Scientist: The target is a HipA N-terminal subdomain 1 domain-containing protein from an unclassified Frigoribacterium, possibly just one domain of it.

Target sequence: MSADLFGTFTNVRPRYARDSSGHVTAYDVERDGVVLGRLWWDSTVDAASYVPSPSQGDIAMNVGMGWMRRLSDAKARGLPVQEAVAELLLPGAVPKHFGALAPGSRREFTSPDEVRIF

Starting design, a 91-residue minibinder: QKFSYVNQPESDDDDEFEAFLAKVKAAKSGDFVLLRFEADGVRYAILFEEGSTEGTLYIEDKNGKITERKVRINAFEDEDENEVYIVRLLR

Predicted starting complex, target first:
């Protein structure tokens, strides 16, 4: 099936830093029993991002931008990153189609690069 | 085609396309993105639920007739950490 390019749309938003100085904490983002990616943060440098699972294709990428937008909204409100994550952990924090941070998936990594290894 | 900053509110009561878009958006629940642009005298709007790979393209022709098409949405962050949506027509 041919899909004709219609257009490309770019937006710039406030954001937490994308680089960490070391140790990070993460949650899995799960939807319908599938891990779509991980949301990680480092409160010492006010950093956070989302890492899509490579095996989950466009859905993981598109859902991840929804999580990144919510992080951007928290940053725009002036929240430290750990408070943004705490809000996102609350039941019903995001619409069901984005999935949720899986409560039992919290773990620590020695770097953001390790978060990318599923 | 590249577009930036599409979420400026419209308040013109005489603008039929904006009134249509406002009604469509108001009837939706959830976190929807609405991208607006104009090319060659034709107005366009793309409405999709954030996280979805599909959405709707609304087209107002020069006579004011509004039609819709299905689109595919791909989302990612570019090298400069900008939010990017690539939109393709579905058949």
């Amino acid at each position: 099936m041919s899909a004709d390019l219609f257009g490309t749309f770019t937006n710039v938003r406030p954001r937490y830093a994308r680089d960490s100085s070391g140790h990070v904490t993460a949650y899995d983002v799960e939807r319908d029993g599938v891990v779509l990616g991980r949301l990680w943060w480092d409160s010492t440098v006010d950093a956070a991002s989302y890492v899509p699972s490579p095996s989950q294709g466009d859905i993981a990428m598109n859902v991840g931008m929804g999580w990144m937008r919510r992080l951007s909204d928290a940053k725009a409100r002036g929240l430290p990153v750990q408070e943004a994550v705490a809000e996102l952990l609350l039941p019903g924090a995001v619409p069901k189609h984005f999935g949720a941070l899986a409560p039992g998936s919290r773990r620590e990594f020695t770097s953001p690069d390790e978060v990318r290894i599923f | 085609q590249k577009f930036s900053y599409v979420n400026q509110p419209e308040s013109d009561d005489d603008d039929e396309f904006e009134a249509f878009l406002a009604k469509v958006k108001a009837a939706k629940s959830g976190d929807f993105v609405l991208l607006r642009f104009e090319a060659d005298g034709v107005r366009y709007a793309i409405l999709f639920e954030e996280g979805s790979t599909e959405g709707t393209l609304y087209i107002e022709d020069k006579n004011g007739k509004i039609t819709e098409r299905k689109v595919r949405i791909n989302a990612f962050e570019d090298e400069d950490e900008n939010e990017v949506y690539i939109v393709r027509l579905l058949r």

How does the binder sit?

Colleague: Its sixth strand pairs with the target's N-terminal strand from Asp4 to Asn11, and its first strand also makes backbone hydrogen bonds there. Hydrophobic binder side chains gather around target Phe6 and Phe9. The fifth strand and the loop around binder position 50 meet a helical surface running from target Asp58 to Arg70. The structures and binding changes discussed here are all computed, with none measured.

Scientist: Binder Glu50 forms salt bridges with target Arg69 and Arg70 and lies against Gly66 and Phe98. What is the verdict on Glu50Lys: tighter, looser or the same?

Colleague: Looser, by prediction, so the starting design remains our reference, the best so far. The variant has no reliable pose. A positive lysine would probably be repelled by those arginines.

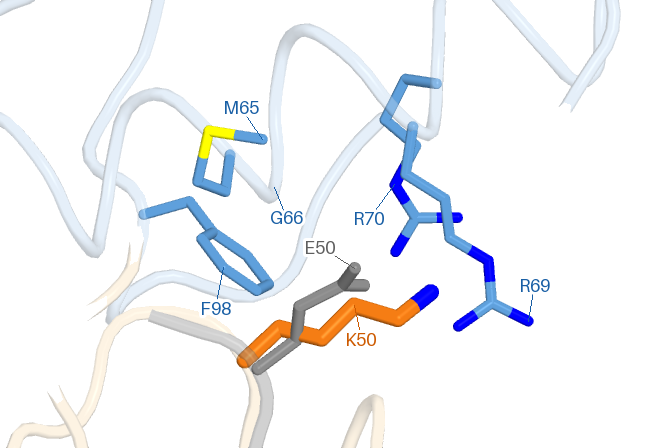
Glu50Lys near target Arg69, Arg70 and Phe98, with the old side chain gray, the new one orange and target residues blue. Each close-up shows one of several predicted models, with close polar atoms joined by dashes; the description keeps to bonds found in a majority of the models.

Scientist: Binder Ala75 touches target Asn62 and Met65, while Leu89 pairs with Asp4 and rests on Phe6. Following Glu50Ile/Ala75Gly/Leu89Lys, how does binding compare?

Colleague: It is predicted to be worse than the reference, and the pose is again uncertain. Glycine may loosen the strand, and lysine puts charge beside an aromatic ring, but the effects can't be separated.

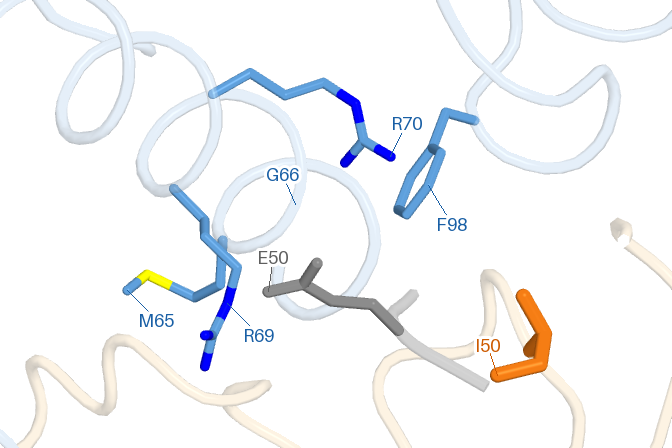
Glu50Ile near target Arg69, Arg70 and Phe98, with the variant laid onto the earlier pose.

Scientist: Binder Asn74 hydrogen-bonds to target Asp58, and Arg88 lies along Ala3, Asp4 and Leu5. Does Asn74Ile/Arg88Tyr make a weaker binder?

Colleague: No, a stronger one in the model, and it becomes the reference. Ile74 rests against Asp58, and Tyr88 covers Met1, Asp4 and Leu5. Added nonpolar contact may outweigh some lost backbone bonds from the binder's first strand, though neither mutation can be credited alone.

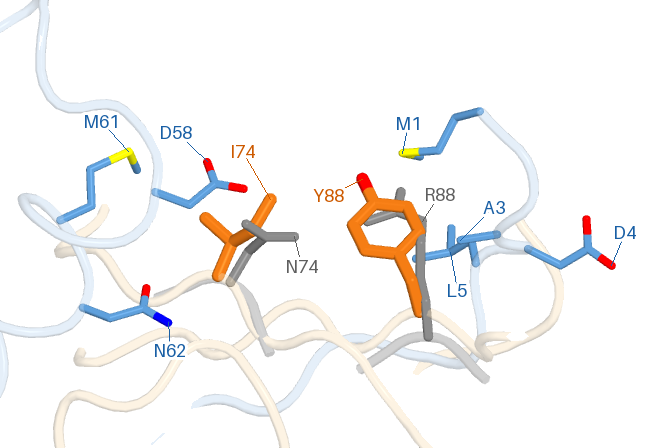
Arg88Tyr and Asn74Ile with target Met1, Asp4, Leu5 and Asp58.

Scientist: Binder Glu77 has a salt bridge to target Arg18. Can Glu77Phe be regarded as beneficial?

Colleague: Yes, the predicted gain is large, and it is carried forward. The ring settles against target Met65, Met68, Arg13 and Arg69. Flexible methionines fit well around aromatic rings, and covering them is probably worth more than the salt bridge.

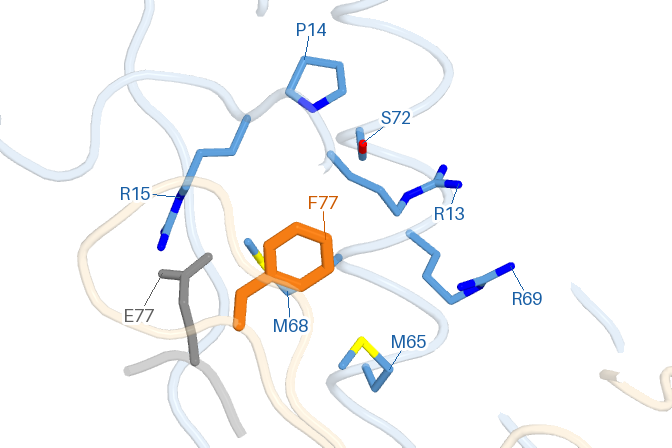
Glu77Phe among target Arg13, Met65, Met68 and Arg69.

Scientist: Binder Tyr5 touches target Asn11, Ser52 bonds through its backbone to Asn62, and Ile86 grazes Leu5, Gly7 and Thr8. How should Tyr5Phe/Ser52Ala/Ile86Thr be ranked?

Colleague: Below the reference in predicted binding. Phe5 only brushes target Thr10, while the other two positions keep their contacts. The cause is unclear.

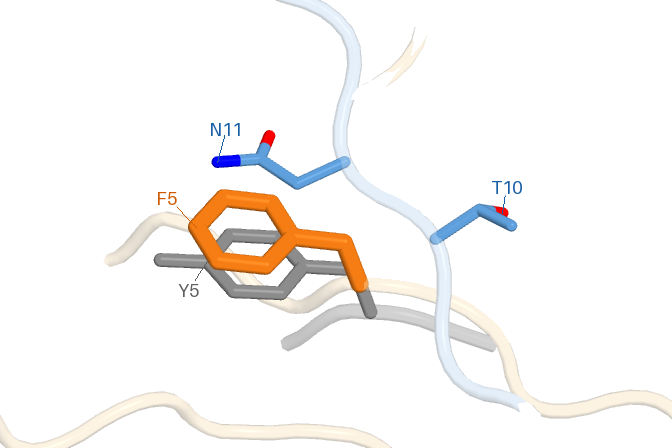
Tyr5Phe beside target Thr10 and Asn11.

Scientist: Binder Phe37 touches target Phe9, Glu50 still bridges Arg69 and Arg70, and Phe76 touches Met61. Is Phe37Ala/Glu50Val/Phe76Ser tighter, looser or the same?

Colleague: Tighter, as modelled, making it the new reference. Ala37 still reaches Phe9, and Ser76 just grazes Met65. Val50 lies against Arg69 and Phe98 and keeps the backbone bond to His97. Binder Asp31 regains a salt bridge to target Arg70, perhaps making up for the glutamate, but no single mutation is isolated.

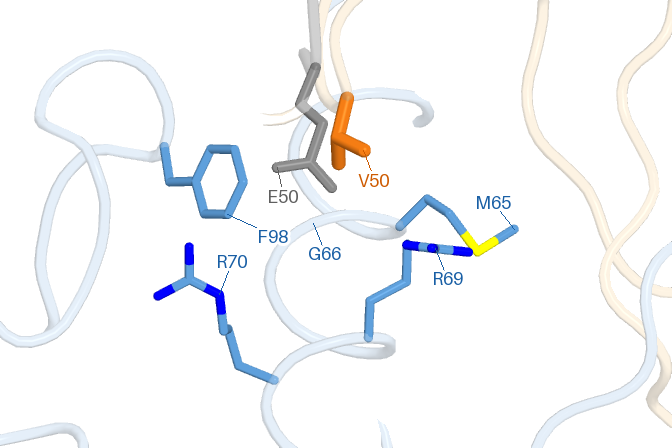
Glu50Val beside target Arg69, Arg70 and Phe98.

Scientist: Binder Leu89 pairs with target Asp4 and rests on Phe6. How does the binder compare after Leu89Glu?

Colleague: It is expected to bind far worse than the reference. Glu89 holds no lasting contact, and the pose shifts. A carboxylate probably suits neither the Phe6 ring nor the acidic Asp4.

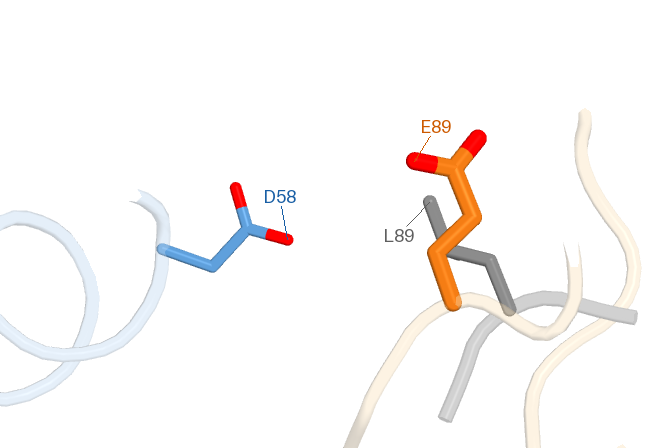
Leu89Glu with target Asp58, the old binder laid onto the new pose.

Scientist: Binder Tyr5 now lies against target Thr10. Does Tyr5Ser weaken binding?

Colleague: Yes, the prediction is much weaker. Serine hardly reaches Thr10 or Asn11, and binder Leu35, Glu81 and Val84 lose contacts too. The large side chain may support the surrounding interface.

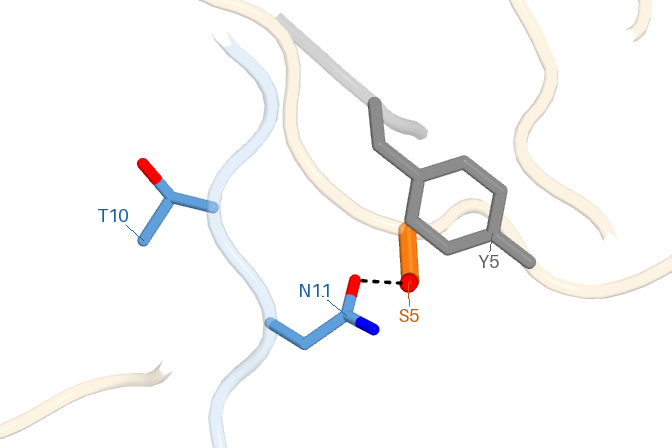
Tyr5Ser near target Thr10 and Asn11, the old binder laid onto the new pose.

Scientist: Binder Ile46 touches target Phe9. Glu83 pairs with Asn11, touches Met65 and forms salt bridges with Arg13 and Arg69. Is Ile46Thr/Glu83Leu beneficial?

Colleague: No, it is computed to be highly detrimental, with no dependable pose. It removes a charge between arginines and makes the surroundings of Phe9 more polar. Either could be responsible.

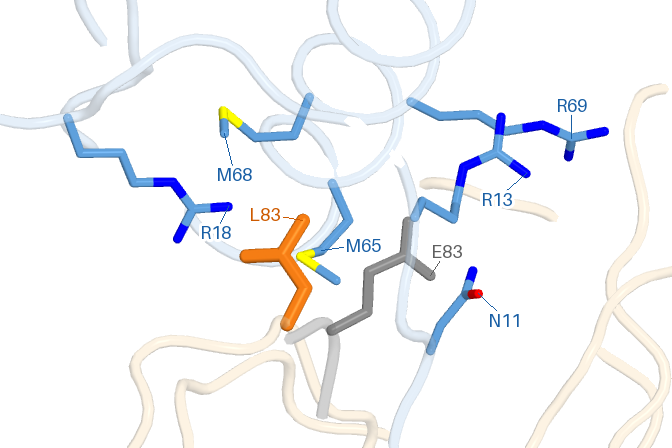
Glu83Leu among target Asn11, Arg13, Met65 and Arg69.

Scientist: Binder Thr53 sits on target Asp58, Ile59 and Asn62. Where does Thr53Ile rank?

Colleague: Above the reference in the predictions, so it takes over. Isoleucine touches the same residues. It keeps threonine's branched shape but is larger and nonpolar, which likely suits Ile59 better.

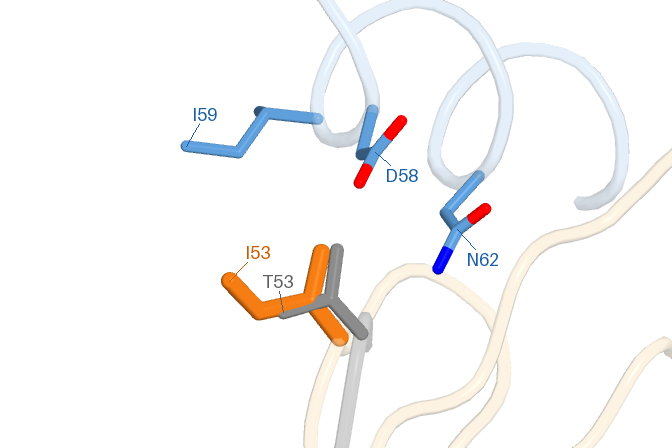
Thr53Ile against target Asp58, Ile59 and Asn62.

Scientist: Binder Tyr88 covers target Ala3, Asp4 and Leu5. What is the verdict on Tyr88Arg?

Colleague: Much looser, according to the model, and no pose can be trusted. A ring probably covers this stretch of strand better than a flexible, charged chain. The starting design did dock with arginine here, so context seems to matter too.

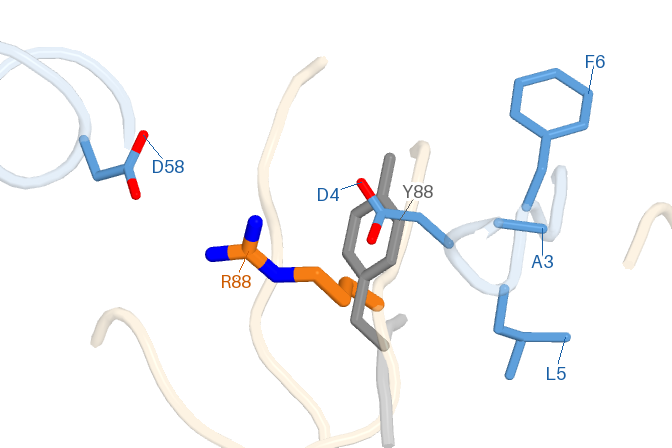
Tyr88Arg beside target Ala3, Asp4 and Leu5.

Scientist: Binder Phe77 rests on target Met65 and Met68, while Arg91 touches Ser2 and forms a salt bridge with Asp4. How does Phe77Leu/Arg91Met compare?

Colleague: Its predicted binding is far worse than the reference. Leu77 only skims Met65, and Met91 finds no stable partner. Both the smaller side chain and the lost charge pair could contribute.

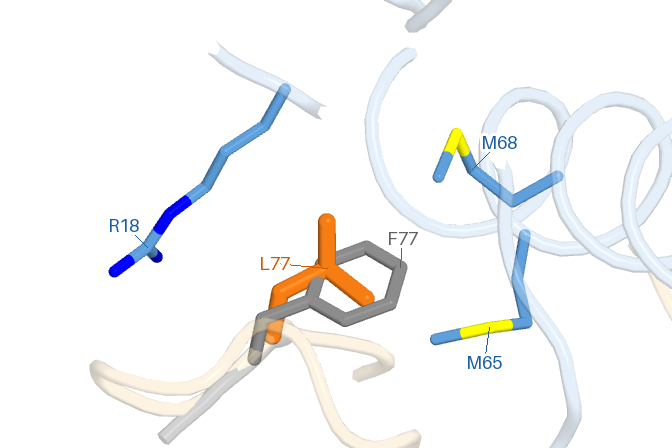
Phe77Leu near target Arg18, Met65 and Met68.

Scientist: Binder Lys2 has no regular target contact, and Tyr44 touches target Phe6. Does Lys2Ala/Tyr44Phe make a weaker binder?

Colleague: Yes, far weaker by prediction. Ala2 grazes Phe6 and Thr8, and Phe44 still touches Phe6. The contacts don't explain the drop.

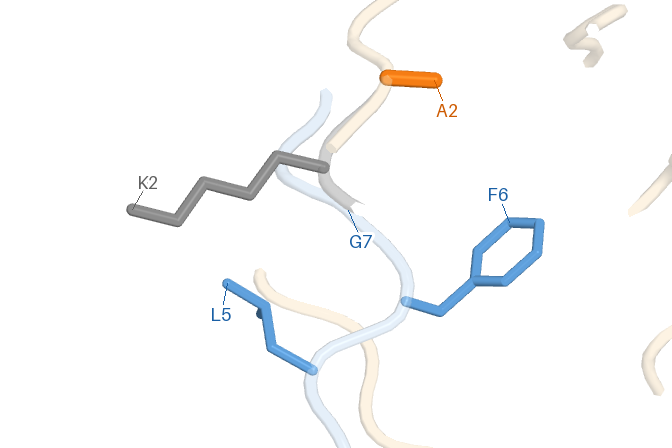
Lys2Ala near target Leu5, Phe6 and Gly7.

Scientist: What about Phe77Leu alone, replacing the ring on target Met65 and Met68? Is that beneficial?

Colleague: No, it is modelled as detrimental. Leucine touches Met61 and Met68 but gives up Met65, suggesting that hydrophobicity is not enough without the ring's breadth. The loss is milder than with Arg91Met included, which hints that binder Arg91 contributes too.

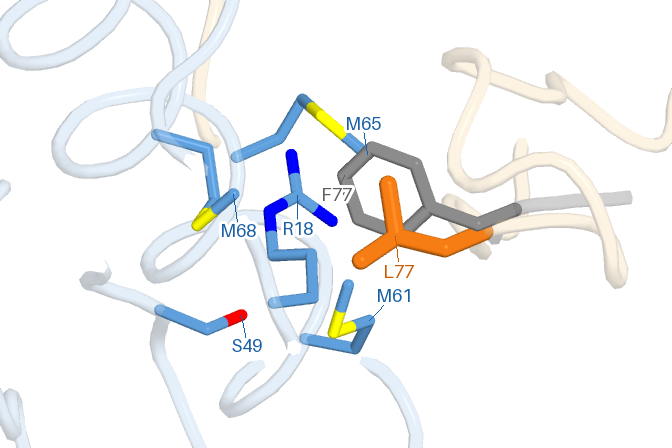
Phe77Leu among target Met61, Met65 and Met68.

Scientist: Binder Tyr5 now touches target Phe9 and pairs with Thr10, and Tyr44 touches Phe6. How should Tyr5Phe/Tyr44Phe be ranked?

Colleague: Below the reference in computed binding. Both phenylalanines keep those contacts. One or both hydroxyls may matter, but the interface doesn't show how.

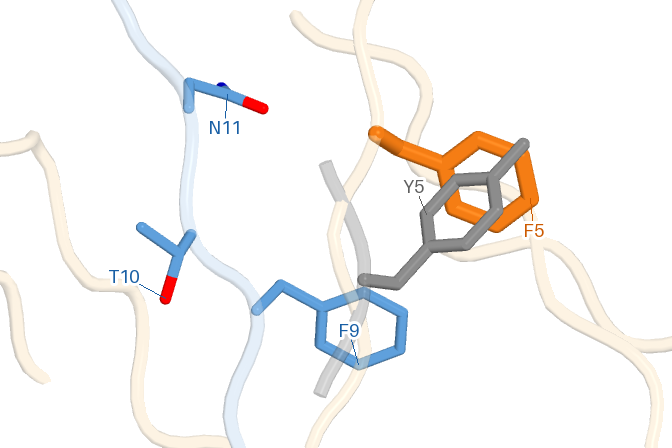
Tyr5Phe beside target Phe9, Thr10 and Asn11, the old binder laid onto the new pose.

Scientist: Binder Val50 touches target Arg69 and Phe98. Glu81 lies against Arg15 and Arg18, with a salt bridge to Arg15, and Tyr5 is as before. Is Tyr5Phe/Val50Glu/Glu81Gly tighter, looser or the same?

Colleague: Much looser in the model. Phe5 adds contacts with target Phe6 and Thr8, and Glu50 bridges Arg69 and Arg70, but Gly81 scarcely reaches its arginines. The added contacts apparently don't make up for what is lost.

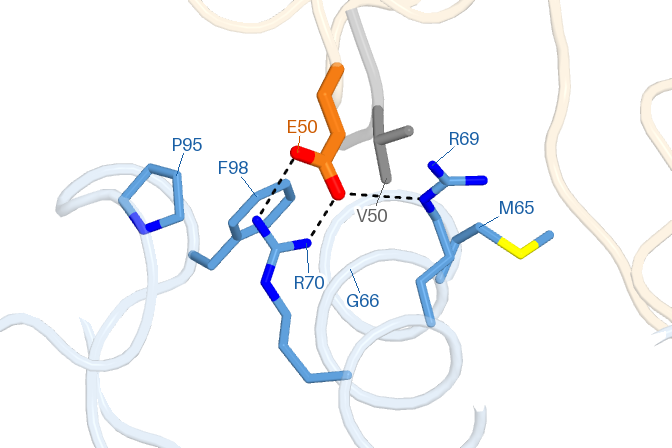
Val50Glu near target Arg69, Arg70 and Phe98.

Scientist: And following only Val50Glu/Glu81Gly, at those same arginine contacts, how does it compare?

Colleague: It is also predicted to bind far worse, so the drop doesn't require Tyr5Phe. Glu50 makes its salt bridges but loses the backbone bond to target His97. Gly81 gives up the bridge to Arg15 and may loosen its strand. Either mutation could dominate.

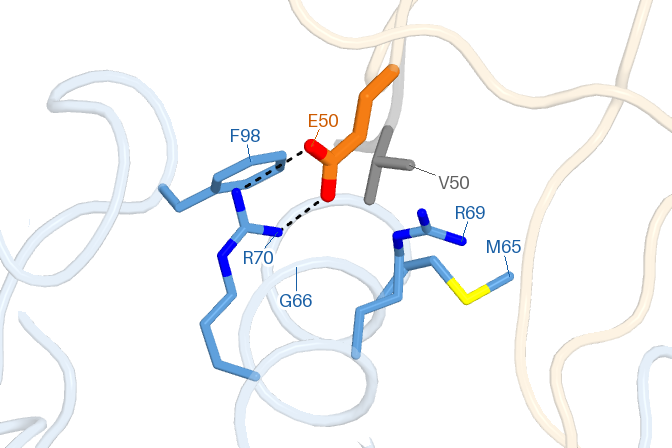
Val50Glu beside target Gly66, Arg69, Arg70 and Phe98.

Scientist: Binder Ser52 bonds to target Asn62, Ile53 covers Asp58, Ile59 and Asn62, and Tyr88 covers Ala3 through Leu5. Does Ser52Ala/Ile53Thr/Tyr88Phe weaken binding?

Colleague: Yes, the expected loss is large. Ala52 loses its hold, Thr53 only brushes Asn62, and Phe88 keeps Asp4 and Leu5 but not Ala3. Binder residues 72 to 74 also lose contacts with target Asp58 and Asn62, so the grip on that helix seems to slacken. Ile53Thr undoes an earlier gain, though the others may contribute.

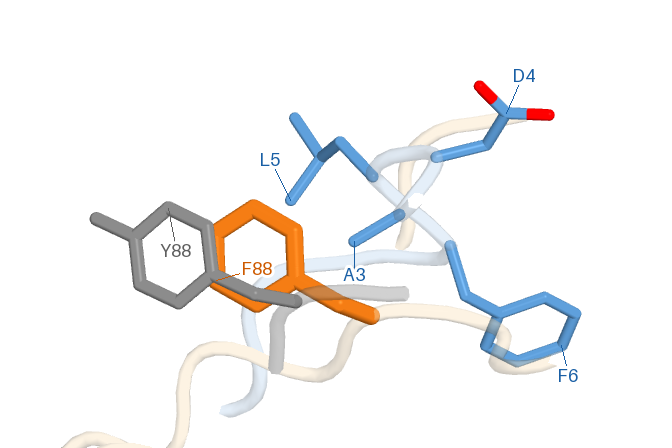
Tyr88Phe beside target Ala3, Asp4 and Leu5.

Scientist: Binder Phe3 touches target Phe6, Gly7 and Phe9 and pairs with Thr8, and Ile53 is as before. Can Phe3Leu/Ile53Thr be regarded as beneficial?

Colleague: No, it is predicted to be strongly detrimental. Leu3 keeps only the backbone pairing, and Thr53 touches only Asn62. Both give up nonpolar contact, a plausible cause, though their shares are unknown.

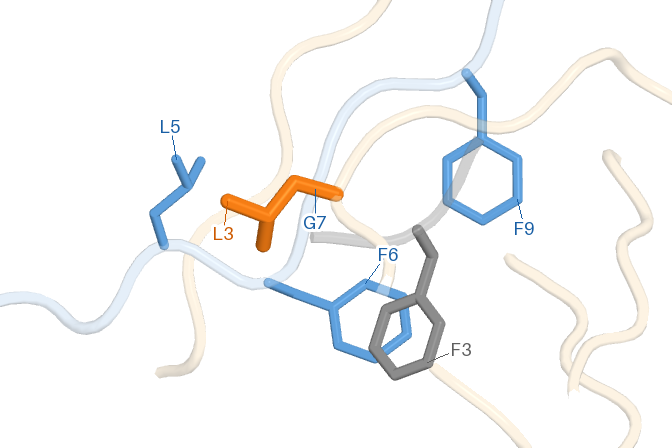
Phe3Leu near target Phe6, Gly7 and Phe9.

Scientist: Which design comes out best overall?

Colleague: The one carrying Phe37Ala/Glu50Val/Thr53Ile/Asn74Ile/Phe76Ser/Glu77Phe/Arg88Tyr. It is predicted to bind far better than the start, with a confidently modelled interface.

Its sequence is: QKFSYVNQPESDDDDEFEAFLAKVKAAKSGDFVLLRAEADGVRYAILFEVGSIEGTLYIEDKNGKITERKVRIIASFDEDENEVYIVYLLR

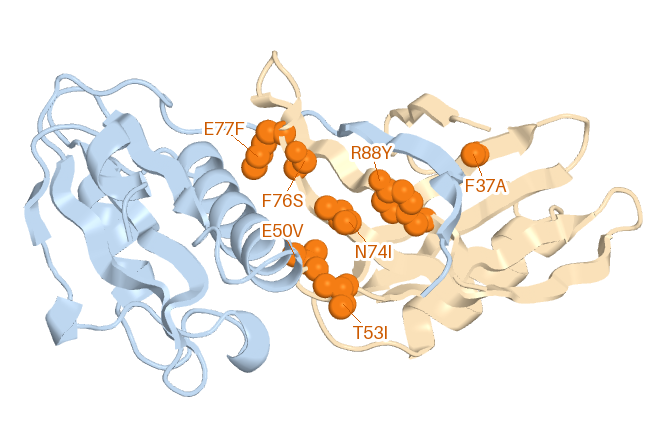
The final complex, with the target pale blue, the binder pale orange and side chains that differ from the start as orange spheres.

Scientist: So what does this target want from a binder?

Colleague: The predictions favor strand pairing along the target's N-terminus, with hydrophobic side chains such as binder Phe3, Ile46, Val87 and Leu89 around target Phe6 and Phe9. Single mutations support phenylalanine at binder position 77 on the target's methionines, isoleucine at 53 against Ile59, leucine at 89, and tyrosine at 5 and 88.

Combined mutations give less certain support to Val50, Ile74 and Tyr44, and to keeping binder Glu81 and Glu83 by the target's arginines and Arg91 by its Asp4.

The predictions argue against lysine at binder position 50, charge at 89, arginine at 88 and smaller side chains at 5 or 77. They also caution against assuming a salt bridge is the best use of a position, since replacing the one at 77 with aromatic packing gives the largest modelled gain.